# Binding the open face of a nuclear transport factor 2 family protein

## The surface the binder covers

What does the binder sit on? The target is a nuclear transport factor 2 family protein from an unclassified Pedobacter, and the covered surface is one face of a curved sheet, with a helix along one side and loops around the rim.

The target's sequence: METAVVNTKEFILSLIEAFDNNDVESILEHLSDDIEWTIIGHETLSGKNNIEEFFKAHPDMKMLSSTKDHMIIDGDSVAVNGEVDCVNESTGNRQDMFYCDIYDLKDGKVQRMTSYCVDKKQPEQEF

The binder is a three-helix minibinder of 65 residues, and the first reference is this starting design: MRRLTRRERIERAKRQALRMIEAGKTEIEIAEFLERLPEFRNKYALMLIMLWVKREMKKAEERRQ

Where is that surface greasy, and where is it charged? The target's W37, I39, L45, M61, C86, M97 and C117 line the strands, and F54 and F55 add aromatic bulk from the helix. Acidic residues, E43, E53 and D119 among them, lie around this core. The binder's helix 3 covers most of it, while helices 1 and 2 and the loop before helix 3 reach the edges.

How are the candidates judged? By computation alone: the structures are predicted, and the binding labels come from scoring the interfaces in them, so nothing here is measured.

## Helix 3, from its first turn to its far end

What happens if the charge at the far end of helix 3 is reversed? The substitution is R55E. In the reference, the binder's R55 hydrogen-bonds to the target's N50 and forms a salt bridge with its E53. The candidate ranks lower, and the reference stays. The model gives no reliable placement for E55, so there are no new contacts to read; a likely reason is that two negative charges, E55 and the target's E53, would repel.

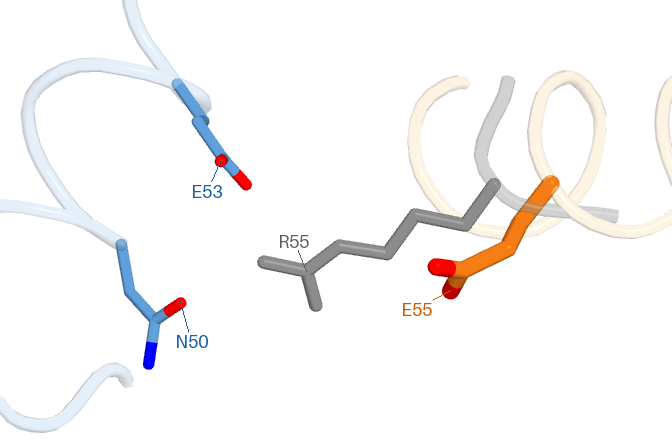
R55E, with the old side chain in gray, the new one in orange and the target's N50 and E53 in blue. The close-ups each come from a single predicted structure, whose polar contacts are dashed; a bond that most other predictions lack is treated as absent in the text.

Does it matter which long, positive side chain opens helix 3? K43R tests this in the first turn, where K43 packs against the target's M61, C86 and M97 and its backbone hydrogen-bonds to Q95. The candidate ranks level with the reference, which is kept. R43 keeps the backbone bond and the contacts with C86 and M97 but loses M61, and M50 elsewhere in the binder loses the target's H58. The similar charge and length of the two side chains probably explain the small effect.

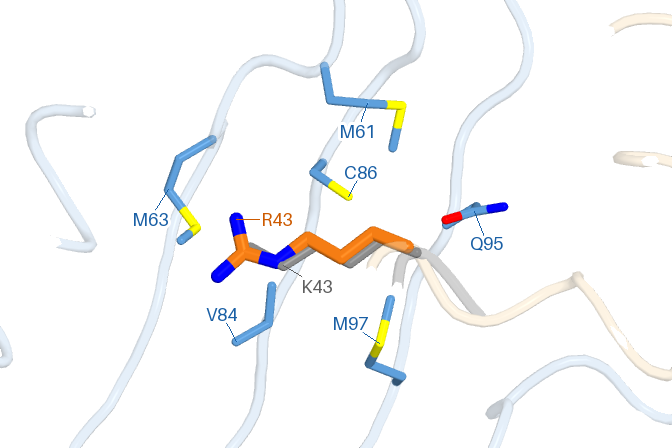
K43R beside the target's M61, M63, V84, C86, Q95 and M97.

Is there room for a ring in the middle of helix 3? L48F puts one where L48 packs on the target's I39, H42, E43, L45 and F54. This candidate also ranks about level, and the reference is unchanged. F48 touches the same five residues. Elsewhere, the binder's E35 gains N88 and N42 gains a hydrogen bond to D119, while R6 and the backbone of F40 lose theirs to H42 and Q95, and I28 leaves S90. One greasy side chain seems to replace another here.

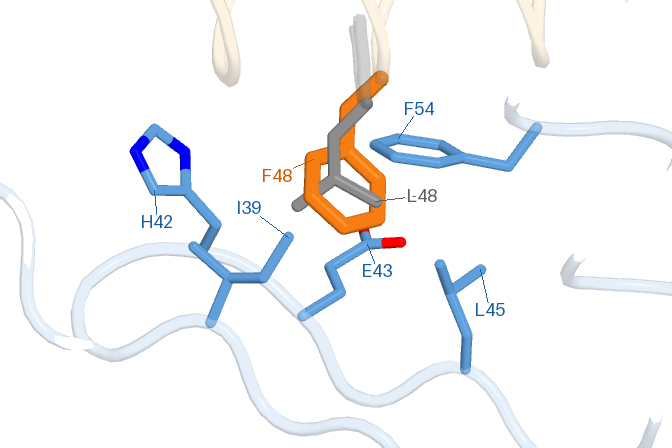
L48F beside the target's I39, H42, E43, L45 and F54.

Can a long side chain without charge serve at position 55? R55M removes the partner of the target's N50 and E53 but keeps much of the length. The candidate ranks lower, so R55 stays. M55 has no dependable position in the model. Methionine cannot form a salt bridge with E53, which is the probable cost.

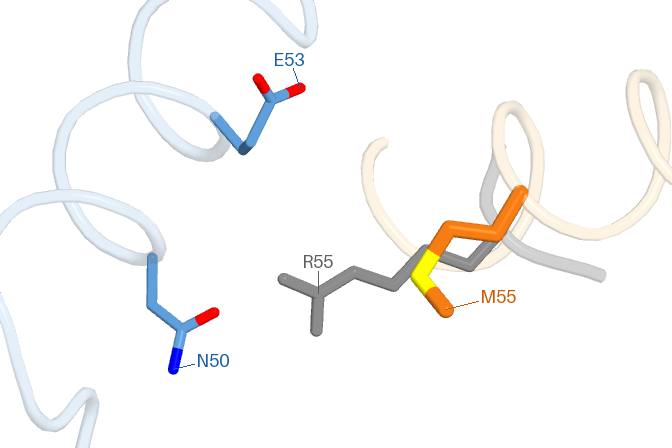
R55M beside the target's N50 and E53.

## The start of helix 3, beside C86 and M97

What if several positions turn greasy together? This candidate carries P38L, K43F, L46W and R55I. P38, in the loop, has no steady target contact, and L46 only grazes the target's H58, N88 and Q95. K43 covers M61, C86 and M97, with its backbone bonded to Q95, and R55 holds N50 and E53. The candidate ranks far lower and is dropped. None of the four new side chains is placed with confidence. Losing the charge at 55 may contribute, but the set cannot be untangled.

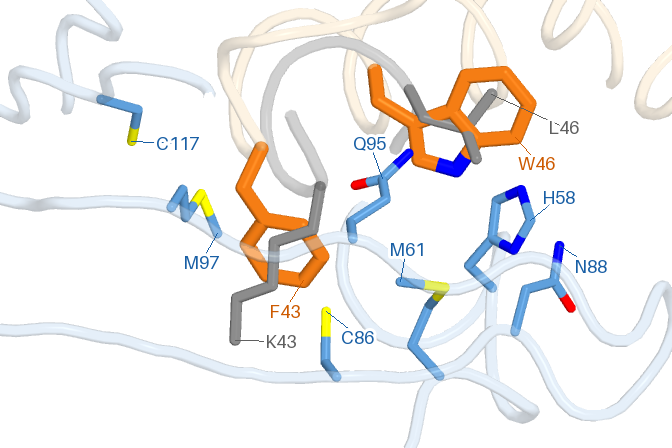
K43F and L46W, laid onto the earlier design's pose, beside the target's H58, M61, C86, N88, Q95, M97 and C117.

And if polar groups enter helix 3 instead? K43I, Y44E, M50Q and R55N come together. Besides the contacts of K43 and R55 already described, Y44 packs on the target's W37, I39, F54, S115 and C117, and M50 on its H58. The candidate ranks far lower, leaving the reference as it is. The model is unsure of the whole arrangement. Y44E would bring a charge to a largely greasy pocket, a plausible problem, though the blame cannot be assigned.

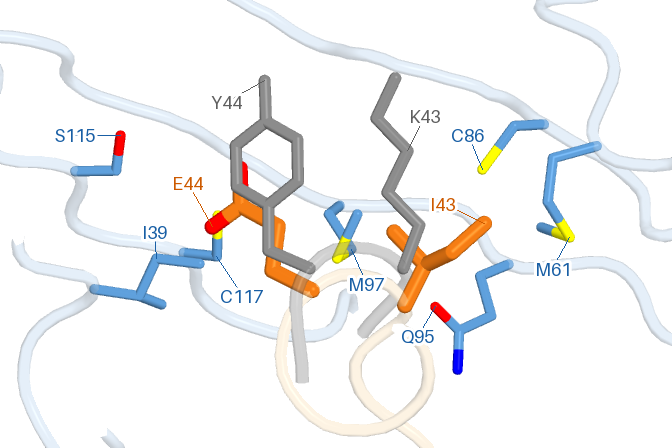
K43I and Y44E beside the target's I39, M61, C86, Q95, M97, S115 and C117.

Can the first turn of helix 3 take a proline? K43P replaces the lysine that packs on the target's M61, C86 and M97 and whose backbone bonds to Q95. The candidate ranks higher and becomes the new reference, so P43 is carried forward. P43 packs on C86, Q95 and M97, without the backbone bond. The binder's R41 gains a salt bridge with D119, and M47 loses F55. A likely reason is proline's rigidity, which suits the first turn of a helix.

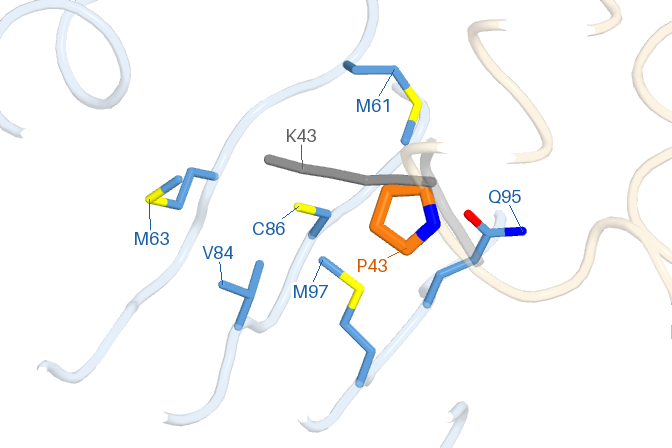
K43P beside the target's M61, M63, V84, C86, Q95 and M97.

## From the target's G41 and H42 to the pocket at W37

How does the rim respond to new charges? R6K, F40E, R41E and L46M are made together. R6 hydrogen-bonds to the backbone of the target's G41 and to H42. F40 packs on H42, and its backbone bonds to Q95. R41 forms salt bridges with D119 and E124, packs on D119 and K121, and bonds to Q95 through its backbone. L46 lightly meets N88 and Q95. The candidate ranks far lower, and the reference stands. No new contact can be read with confidence. E41 would face acids where R41 pairs with them, a likely penalty, but one of four changes.

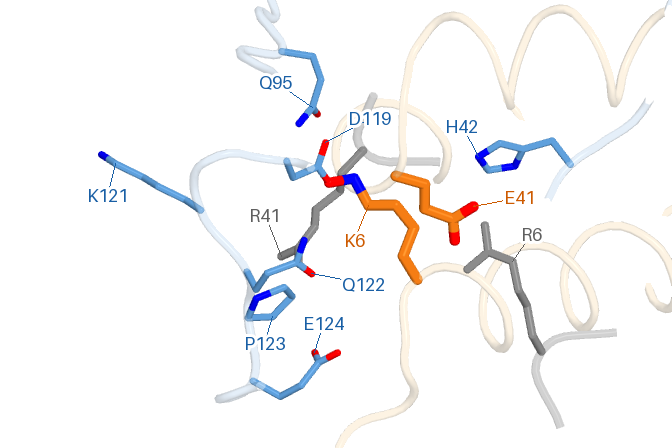
R41E and R6K beside the target's H42, Q95, D119, K121, Q122, P123 and E124.

What if a positive charge enters the middle of helix 3? L48R comes with L4V, R6A and P43L. L48 packs on the target's I39, E43, L45 and F54, and P43 on C86, Q95 and M97. R6 bonds to G41 and H42, while L4 just reaches E126. The candidate ranks far lower, so P43 and the rest remain. Its pose is too uncertain to interpret. Arginine among greasy neighbors may be costly, but the candidate also gives up R6 and P43.

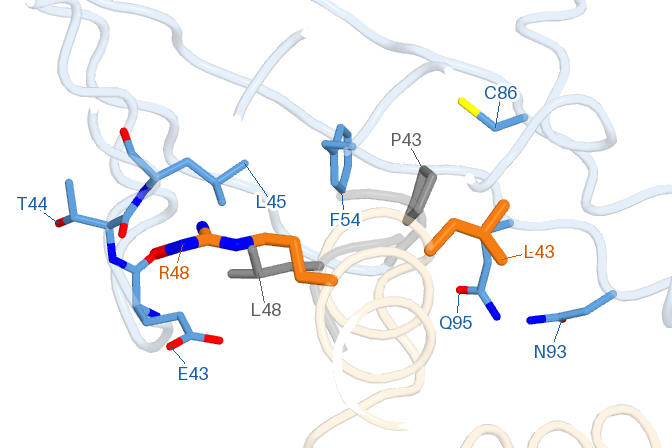
L48R and P43L beside the target's E43, T44, L45, F54, C86, N93 and Q95.

Does the pocket at W37 need an aromatic ring? Y44L removes the one that packs on the target's W37, I39, F54, M97 and C117. Made alone, it ranks lower, and Y44 stays. L44 keeps W37, I39 and C117 but loses F54 and M97, and the binder's R41 no longer packs on D119. Leucine is smaller than tyrosine, so it probably fills less of the pocket here.

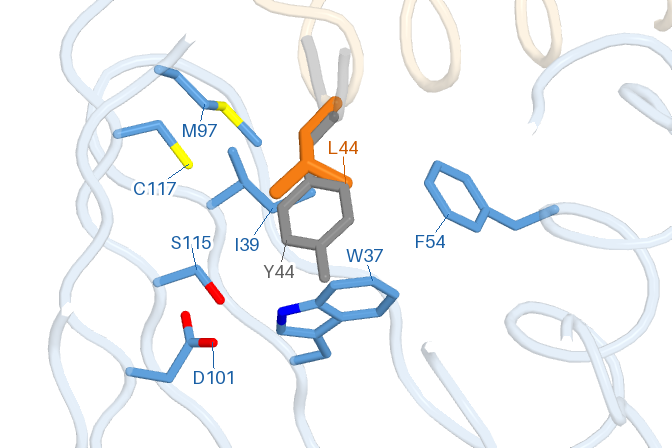
Y44L beside the target's W37, I39, F54, M97, D101, S115 and C117.

## Helix 2 beside P59, and helix 3 across the strands

Does the same leucine behave differently in other company? Y44L returns with E27D, I28L and W52F. E27 and W52 have no steady target contact, I28 packs on the target's S90, and Y44 fills the pocket at W37. The candidate ranks far higher and becomes the reference, so D27, L28, L44 and F52 are carried forward with P43.

L44 now keeps all five of the tyrosine's contacts. L28 packs on P59, which D27 just brushes, and F52 still touches nothing steadily. The binder's A31 gains H58, E35 gains N88, and N42 gains a hydrogen bond to D119. In exchange, K14 loses its salt bridge with E43, E35 its packing on T91, and E39 its backbone bond to H42. Better greasy packing may explain the rise, but the contacts do not show which substitution matters most.

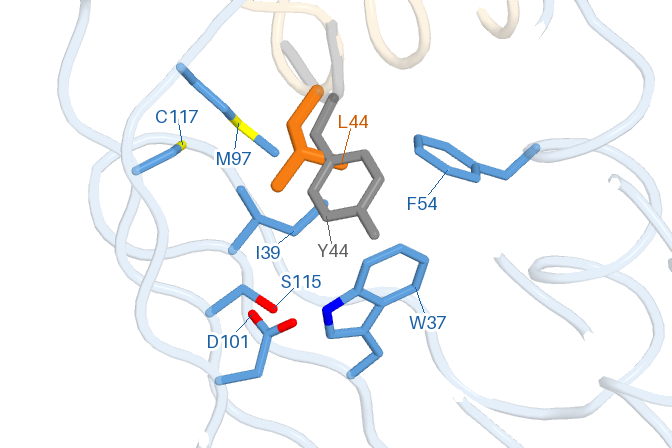
Y44L, in the candidate that also carries E27D, I28L and W52F, beside the target's W37, I39, F54, M97, D101, S115 and C117.

Can helix 3 be trimmed and made more polar? N42E, L46A, L51N and R55F arrive together. N42 packs on the target's M97 and bonds to D119. L46 packs on H58, M61 and Q95, L51 on E53 and F54, and R55 holds N50 and E53. The candidate ranks far lower, and the reference is kept. The new side chains have no trustworthy positions. Together they remove greasy surface and a positive charge, a probable reason that cannot be divided among them.

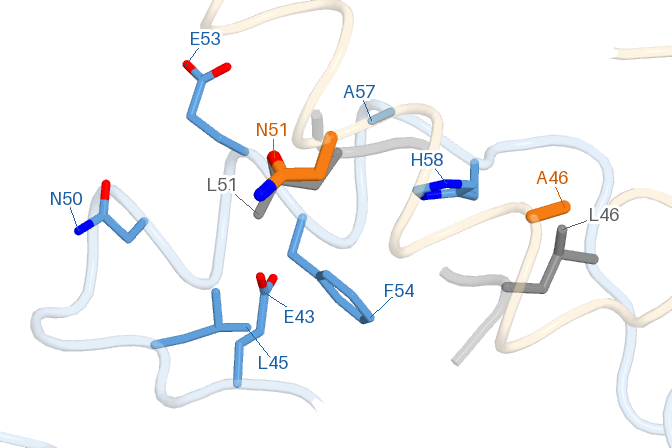
L51N and L46A beside the target's E43, L45, N50, E53, F54, A57 and H58.

## The edges at D119, E53 and N93

How much does one loop arginine matter when its contacts are light? R41D tests it alone. R41 only skims the target's Q95, D96, D119, K121, Q122 and Q125. The candidate ranks far lower, and R41 stays. D41 cannot be placed reliably. Swapping a positive charge for a negative one near D96 and D119 likely causes repulsion.

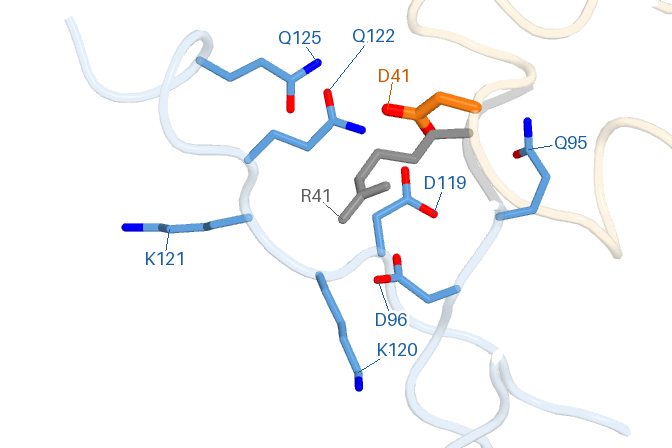
R41D, laid onto the earlier design's pose, beside the target's Q95, D96, D119, K120, K121, Q122 and Q125.

Is histidine close enough to arginine at position 55? R55H replaces the side chain that bonds to the target's N50 and pairs with E53. The candidate ranks far lower, so the arginine remains. H55 still hydrogen-bonds to E53 but loses N50 and the salt bridge. P43 gains M61, while E32 loses T91 and E35 loses N88 and its bond to T91. Histidine is shorter and mostly uncharged at neutral pH, which probably weakens its hold on E53.

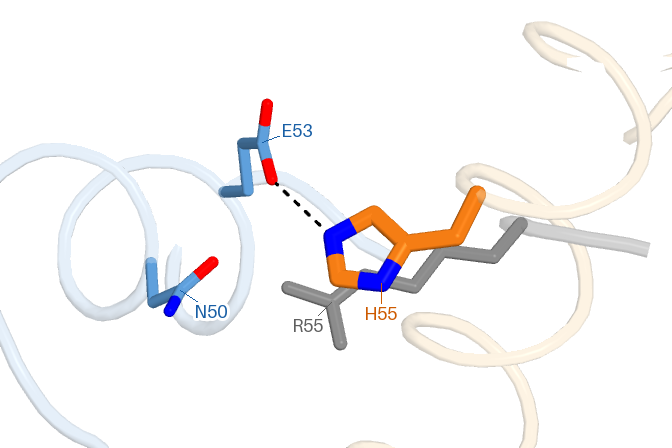
R55H beside the target's N50 and E53.

What does an acid do one turn earlier? L51E replaces a leucine that packs on the target's E53 and F54. The candidate ranks far lower, and L51 is kept. The model offers no firm contacts for E51. A negative charge beside E53, in place of a greasy side chain on F54, is a likely cause.

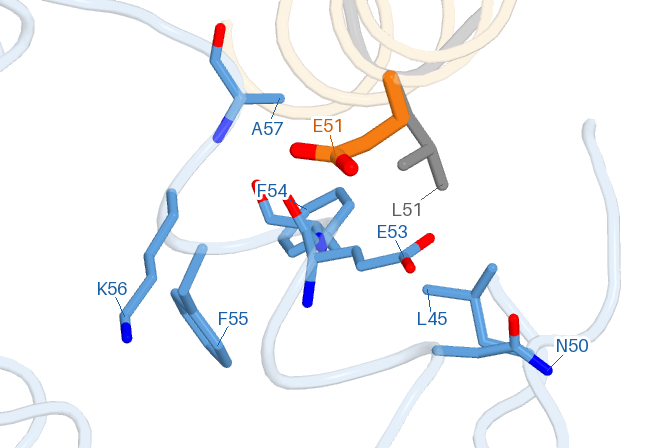
L51E, laid onto the earlier design's pose, beside the target's L45, N50, E53, F54, F55, K56 and A57.

Does a charge matter where the binder meets nothing? R36Q changes a helix 2 residue with no steady target contact. The candidate ranks about level with the reference, which stays. Q36 merely brushes the target's N93. With so little contact before or after, a small effect is unsurprising.

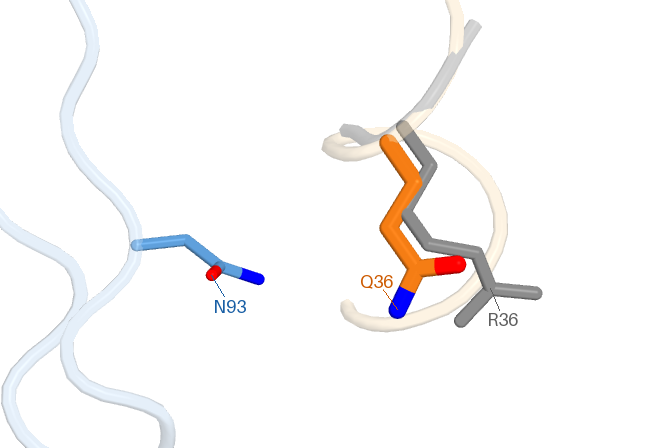
R36Q beside the target's N93.

Which design is the overall best? It is the reference carrying E27D, I28L, K43P, Y44L and W52F, which ranks far higher than the starting design: MRRLTRRERIERAKRQALRMIEAGKTDLEIAEFLERLPEFRNPLALMLIMLFVKREMKKAEERRQ

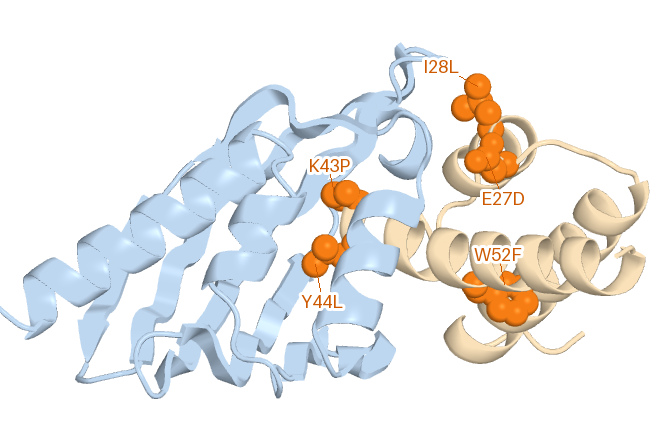
The whole final complex, with the target in pale blue, the binder in pale orange and the side chains that differ from the start as orange spheres.

## What this target wants from a binder

Which positions carry the interface? The predictions favor a greasy stripe along helix 3: L44 over W37, I39, F54, M97 and C117, L48 over I39, L45 and F54, and L51 on F54. Position 48 accepts phenylalanine as well as leucine, while L51 should not become an acid. Leucine at 44 is favored only in the company of the other helix 2 and helix 3 substitutions, since alone it ranks lower than tyrosine.

What belongs at the start of helix 3? Proline at 43 is favored on its own evidence, and lysine and arginine are roughly equal there. Larger greasy residues at 43 appear only in failing groups, so their own effect stays open.

Where is charge needed? The predictions favor arginine at 55, facing E53 and N50; glutamate, methionine and histidine each rank lower there alone. They also favor a positive residue at 41, near D119, over aspartate. Position 36 appears free to vary.

What should be avoided? Chiefly, negative charge facing the target's E53 or D119. Polar or charged side chains in the greasy stripe also look risky, though apart from L51E that warning rests on substitutions made in groups.